Biochemist: How does a small helical protein grip a surface where alanines and larger hydrophobic side chains lie among arginines and a glutamate? That is the problem at this site on 6-carboxy-5,6,7,8-tetrahydropterin synthase from Planctomycetota.

The target sequence is: MSSAPDPAPFSLEVEVEFAAAHAIVLMGERERLHGHNWRVVVSVAGDRLDGEELLCDFHAIERMLGAIVAPFRDGNLNETAPFDRVNPTAEAVARYIGAELAAALIRTTPTVHLEWVRVTEAPRCTAVVRLARAQRQQP

The starting minibinder, 64 residues long, is: DLIEELYTELTDEQKELILAFIAELRRMVEEAREAGDYGMATFYAWAVEASERGLAHYEEKQAQ

Modelled complex:
Amino acid sequence: MSSAPDPAPFSLEVEVEFAAAHAIVLMGERERLHGHNWRVVVSVAGDRLDGEELLCDFHAIERMLGAIVAPFRDGNLNETAPFDRVNPTAEAVARYIGAELAAALIRTTPTVHLEWVRVTEAPRCTAVVRLARAQRQQP
Amino acid sequence: DLIEELYTELTDEQKELILAFIAELRRMVEEAREAGDYGMATFYAWAVEASERGLAHYEEKQAQ
């Protein structure tokens, strides 16, 4: 038996895309503003299915994720909170979306938890925020 | 139409769950900062803010 915590037996991945431009500071210099079709995938996980064999209402998760990214859609990230003050890297975007979704899940669907957020800003350029899990002893 | 109370209001149990989550997130901010993990400290701090905003919004609606 592994000493690392076992992953939850069930998970769902939910995806949203949005178009947005950004300019990041890289090596102390601000790059030119440019646009991407951002692809966001989140994984929510849990231990139990309900009486209809569902982990959760994934349409509700889709709606929450859509609401979180809606302010960015078709806009300039550098002009939209929090990226008007935080460098809008793919990592920072993933971190923000994850924080907002984790808060929404505890409020709406506390039987699942956020595992990770993946943000792809360009082909082959993906950032991931992974939530750490506490180590659990085996029974 | 009888709307289930679960759709339109937080129970005391749900409110306590959210408050416990916020307390845990605040602890994780401090632990991450002490460990020098400022990236995750920011994550937890943003989650605190989002959780508090959600709770405050819900309570505001209930007060009307």

Structural biologist: Every structure and binding effect we discuss is computed, not measured. At the start, the binder's second and third helices meet the target mainly along the helix that runs through Arg95 and Arg107. We compare each variant with the parent sequence, meaning the best design so far.

Biochemist: What does Phe21→Trp + Ala50→Gly do to the binder?

Structural biologist: Predicted affinity is much lower. In the parent sequence, Phe21 on helix 2 rests against target Ala102 and Ile106, and Ala50 on helix 3 touches target Glu100. The variant has no reliable placement. Tryptophan may be too bulky, or glycine may loosen the helix, but the swaps cannot be separated.

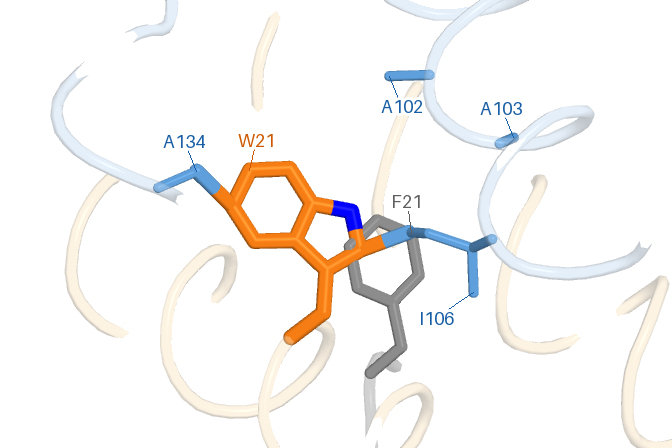
Phe21→Trp, with the old side chain gray, the new one orange, and target Ala102, Ala103, Ile106 and Ala134 blue. These views use one predicted model apiece and draw its polar contacts as dashes; the text counts only contacts that most of the models share.

Biochemist: And Tyr7→Phe, in helix 1?

Structural biologist: It lowers predicted affinity. Only a hydroxyl is removed, yet the binder's position becomes uncertain. Tyr7 has no consistent target contact in this parent sequence, so the contacts don't explain the loss.

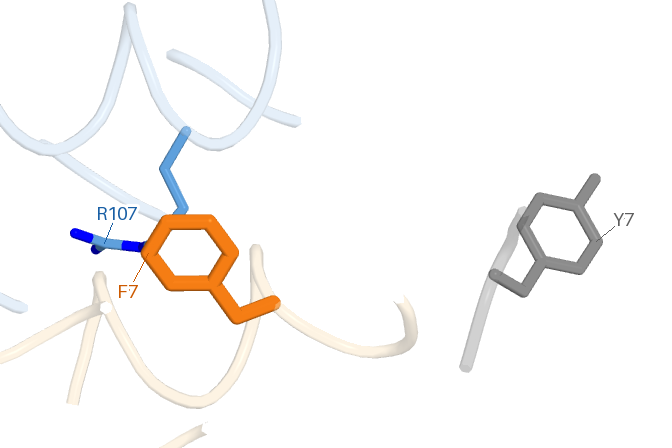
Tyr7→Phe overlaid on the parent's pose, beside target Arg107.

Biochemist: What about Phe21→Leu + Phe43→His?

Structural biologist: Predicted affinity is far lower, and no clear binding mode emerges. Phe43, on helix 3, normally lies over target Gly98 and Ala99, between Arg95 and the strand residues Val129 and Leu131. A polar histidine probably suits that largely nonpolar hollow poorly, though the smaller leucine at 21 could also contribute.

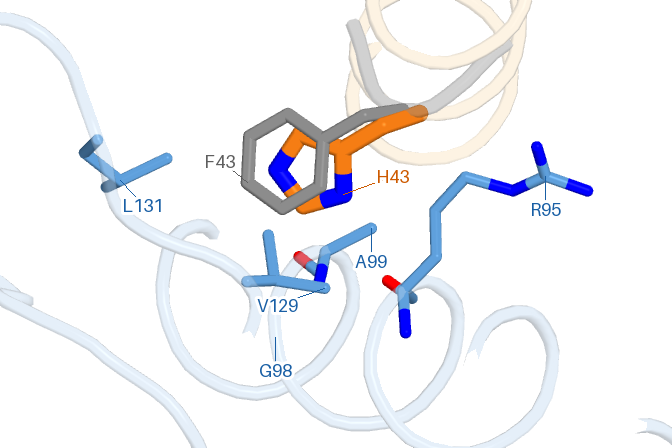
Phe43→His overlaid on the parent's pose, among target Arg95, Gly98, Ala99, Val129 and Leu131.

Biochemist: How does Leu17→Phe fare, in helix 2?

Structural biologist: Predicted affinity is higher, and this becomes the parent sequence. Leucine touches target Ile106 and Pro110, while phenylalanine keeps only Ile106. Elsewhere, the backbone of binder Gly39 gains a hydrogen bond to target Arg95, so the ring may help by adjusting how the binder sits.

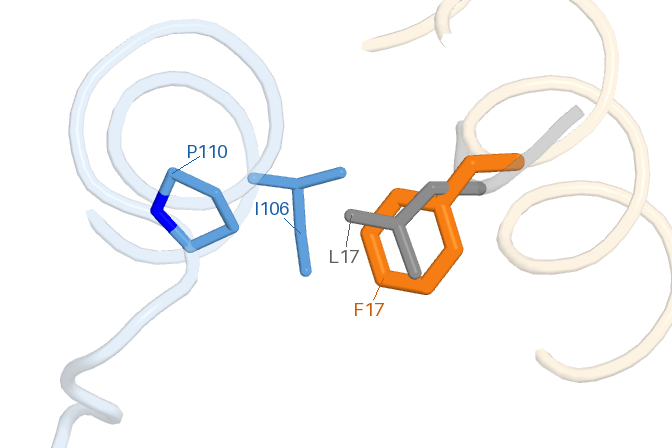
Leu17→Phe beside target Ile106 and Pro110.

Biochemist: Further along that helix, what happens with Glu24→Ile?

Structural biologist: The variant has much lower predicted affinity and cannot be placed with confidence. Glu24 has no regular partner on the target, so the contacts offer no reason. A beta-branched hydrophobic residue might suit this stretch of helix less well.

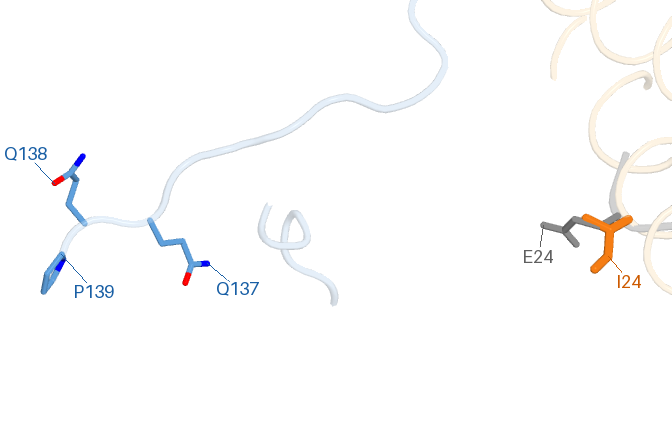
Glu24→Ile with target Gln137, Gln138 and Pro139.

Biochemist: And Arg27→Asn + Tyr44→Ile?

Structural biologist: Again predicted affinity is far lower, with no dependable complex. Neither Arg27 on helix 2 nor Tyr44 on helix 3 steadily touches the target here. An effect on the binder's own fold is possible, but that is a guess.

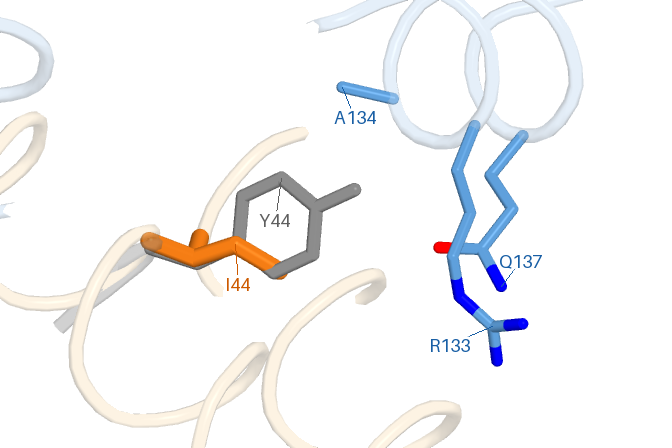
Tyr44→Ile overlaid on the parent's pose, near target Arg133, Ala134 and Gln137.

Biochemist: What does Phe43→Met do on its own?

Structural biologist: It sharply lowers predicted affinity, leaving the docking uncertain. Methionine is hydrophobic too, so greasiness alone seems insufficient. A flat, rigid ring probably covers target Gly98 and meets Val129 and Leu131 better than a flexible chain can.

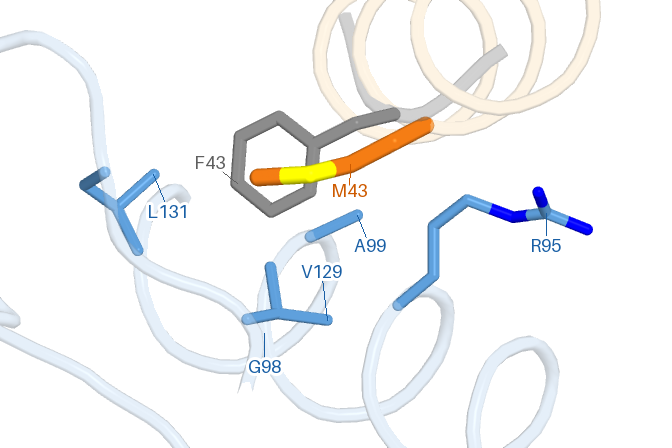
Phe43→Met among target Arg95, Gly98, Ala99, Val129 and Leu131.

Biochemist: Then how about Glu24→Lys + Phe43→Trp?

Structural biologist: Much lower predicted affinity, and no convincing arrangement on the target. Tryptophan keeps an aromatic face but may be too large for the hollow that phenylalanine occupies. The charge reversal at 24 could also be responsible, since that position has already proved sensitive.

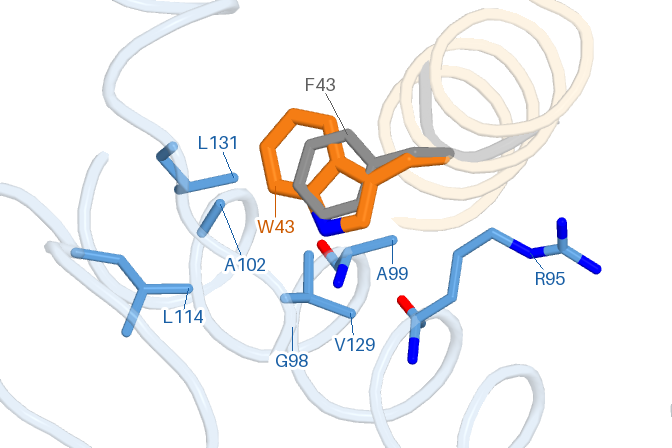
Phe43→Trp overlaid on the parent's pose, with target residues including Arg95, Gly98, Val129 and Leu131.

Biochemist: What comes of Met28→Ile + Arg53→Ile?

Structural biologist: Predicted affinity ends up far lower, with the binder's placement unresolved. Arg53 on helix 3 forms a salt bridge with target Glu100, which isoleucine cannot do. That is a plausible cause, although Met28 on helix 2 may matter despite lacking a stable target contact.

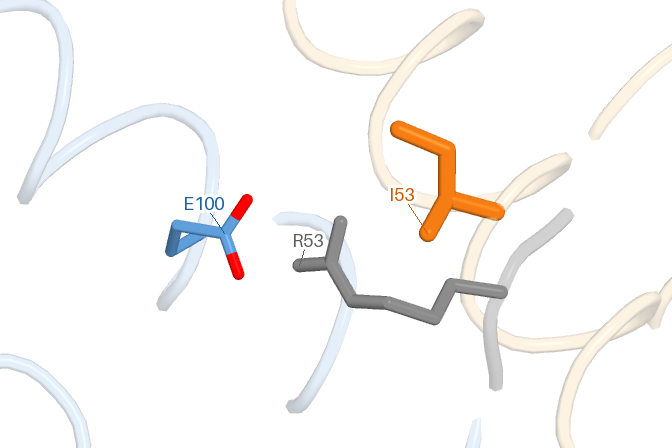
Arg53→Ile beside target Glu100.

Biochemist: And Ala47→Ile + Ala50→Ile, both in helix 3?

Structural biologist: Together they give higher predicted affinity, and both enter the parent sequence. Position 47 extends its reach from target Ala99 to Ala102 and Ala103 as well. Position 50 keeps target Glu100 and adds Ala99 and Ala103. Those small alanines plausibly leave room for larger hydrophobic partners. The binder also shifts, bringing in helix 1: its Leu2 meets target Met64 and Ile68, and its Leu6 meets target Ala104. Neither swap can be credited alone.

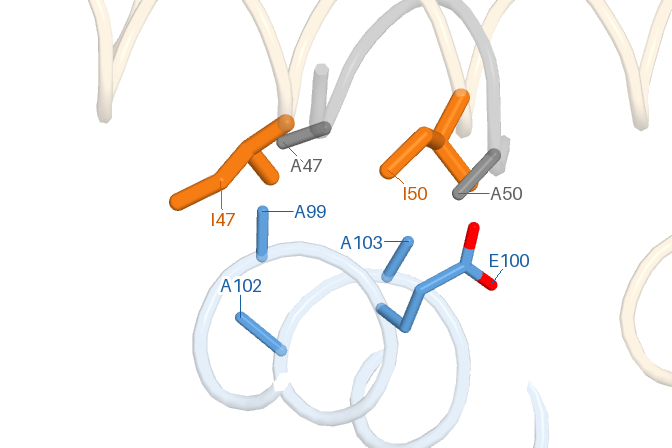
Ala47→Ile + Ala50→Ile with target Ala99, Glu100, Ala102 and Ala103.

Biochemist: What about Tyr58→His, late in helix 3?

Structural biologist: Predicted affinity is higher, so the histidine is kept. Neither side chain makes a lasting contact with the target, which leaves the gain unexplained.

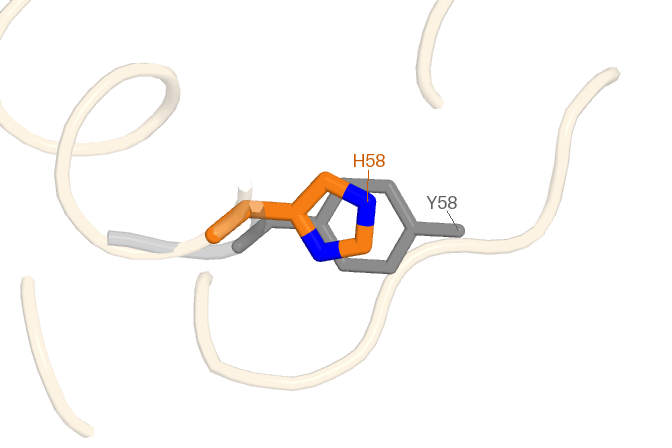
Tyr58→His, with no target residue close enough to be drawn.

Biochemist: How does Phe17→Leu + Met40→Gln compare?

Structural biologist: Its predicted affinity is higher, making it the new parent sequence. The restored Leu17 holds target Ile106 and regains Pro110. On helix 3, Met40 only grazes target Arg130, whereas the glutamine amide hydrogen-bonds to that residue's backbone. Binder Phe21, Glu24 and Met28 also gain contacts with target Ala102, Ala134 and Ala132, respectively. The hydrogen bond is an appealing explanation, given the earlier preference for phenylalanine at 17, but the binder has shifted since then and either swap could help.

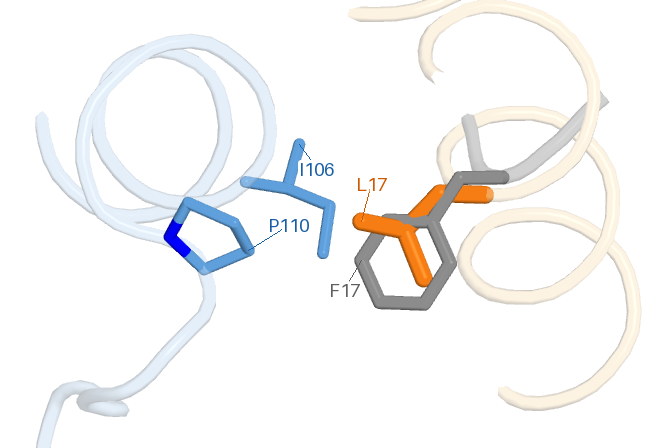
Phe17→Leu beside target Ile106 and Pro110.

Biochemist: What does Tyr7→Phe do in this parent sequence?

Structural biologist: Here predicted affinity is much lower. By now Tyr7 lies against target Arg107 and hydrogen-bonds to the backbone of target Ala103. Phenylalanine keeps the Arg107 contact but lacks the hydroxyl for that bond. Binder Tyr44 gains a hydrogen bond to the backbone of target Ala132, apparently without compensating. The lost bond may explain why the swap costs more now, though not why it hurts in the starting design.

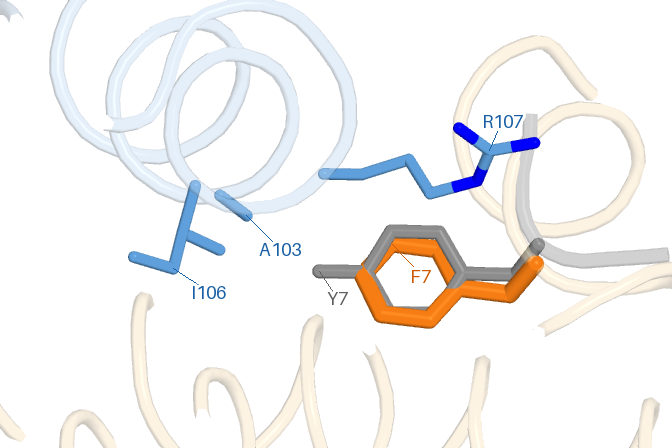
Tyr7→Phe with target Ala103, Ile106 and Arg107.

Biochemist: And Ile3→Val + Tyr7→Leu?

Structural biologist: That pair leaves predicted affinity far lower, with no trustworthy pose. Ile3, on helix 1, covers target Ala103 and Ala104, and valine has less reach. Leucine at 7 has neither ring nor hydroxyl. Either change could loosen this helix's hold.

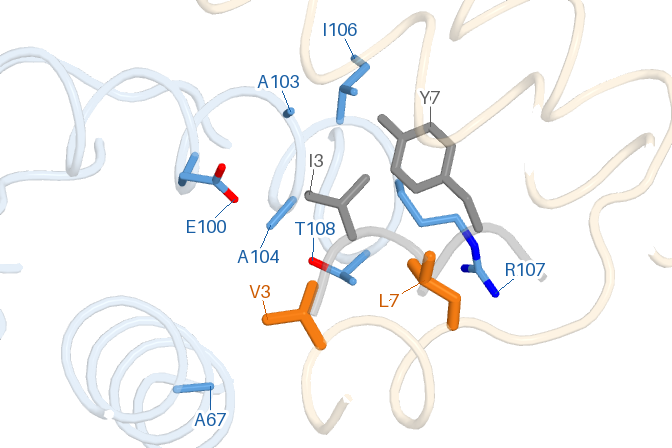
Ile3→Val + Tyr7→Leu overlaid on the parent's pose, with target residues including Ala103, Ala104 and Arg107.

Biochemist: What happens with Thr42→Glu + Ile50→Ala?

Structural biologist: Predicted affinity is higher, and both swaps are carried forward. Thr42 on helix 3 simply leans on target Arg95, while glutamate forms a salt bridge with it. Ala50 only brushes target Ala99, Glu100 and Ala103, which isoleucine covers. Binder Ile3 gains target Glu100 and Phe43 gains target Arg130, but Glu24 and Met28 lose their contacts, and binder Asp1 comes near the like-charged target Glu100. The salt bridge may outweigh those costs, or the smaller residue at 50 may let the helices settle.

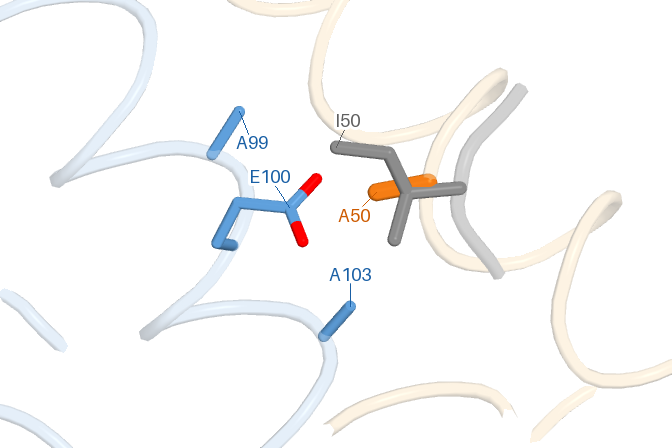
Ile50→Ala with target Ala99, Glu100 and Ala103.

Biochemist: What about Ile47→Leu?

Structural biologist: Predicted affinity is much lower, and the binder finds no definite seat. Ile47 fits against target Ala99 and Ala102. Leucine has the same atoms but branches one carbon further out, which suggests that shape matters here beyond hydrophobicity.

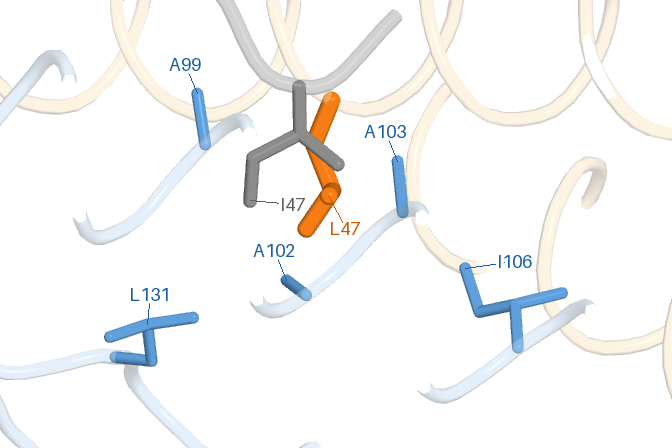
Ile47→Leu among target Ala99, Ala102, Ala103, Ile106 and Leu131.

Biochemist: And Ile3→Arg + Phe21→Met?

Structural biologist: They give far lower predicted affinity. Methionine preserves Phe21's contact with target Ile106, but arginine gives up Ile3's packing against target Glu100, Ala103 and Ala104. The hydrogen bonds from binder Tyr7 to target Ala103 and from the binder's Glu9 backbone to target Arg107 disappear too. Target Glu100 gains contact with binder Ala50 and is no longer near binder Asp1, evidently not enough to offset this. The pattern points to a disturbed helix 1, though methionine may share the blame.

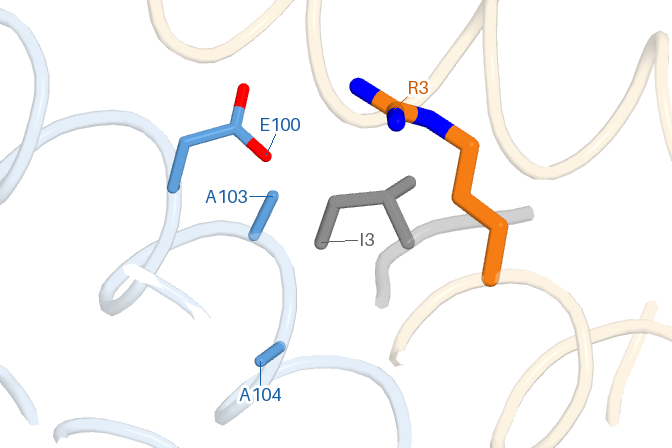
Ile3→Arg with target Glu100, Ala103 and Ala104.

Biochemist: Which design comes out best overall?

Structural biologist: The one carrying Met40→Gln + Thr42→Glu + Ala47→Ile + Tyr58→His, with positions 17 and 50 back at their starting residues. Its predicted affinity is far higher than the starting design's, and its interface is modelled with confidence.

Its sequence is: DLIEELYTELTDEQKELILAFIAELRRMVEEAREAGDYGQAEFYAWIVEASERGLAHHEEKQAQ

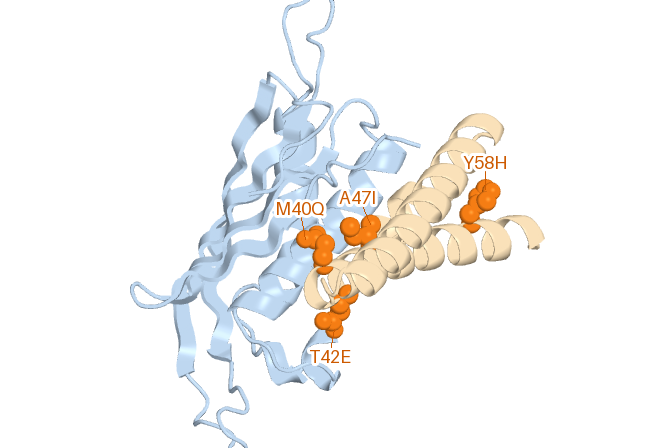
The whole final complex, with the target pale blue, the binder pale orange and the side chains that differ from the start as orange spheres.

Biochemist: So what does this target want from a binder?

Structural biologist: The predictions favor a closely fitted hydrophobic center: phenylalanine at 43 between the target's helix and strand, and isoleucine at 47 against target Ala99 and Ala102. Around them, binder Leu17, Ile18 and Phe21 gather on target Ile106, and Ile3 covers target Ala103 and Ala104. Binder Trp46 lies against target Pro82, Val86, Arg95 and Tyr96, although no swap tests it.

At the edges they favor matched polar partners: Tyr7 and Gln40 for the backbones of target Ala103 and Arg130, Glu42 for target Arg95, and Arg53 for target Glu100. Of these, only the tyrosine is tested alone. Position 50 can stay alanine, and 17 accepts leucine or phenylalanine.

The predictions argue against removing the hydroxyl at 7, replacing the ring at 43 or moving the branch at 47. They also caution against treating a binder residue as free to change just because, like Glu24, it shows no steady contact with the target.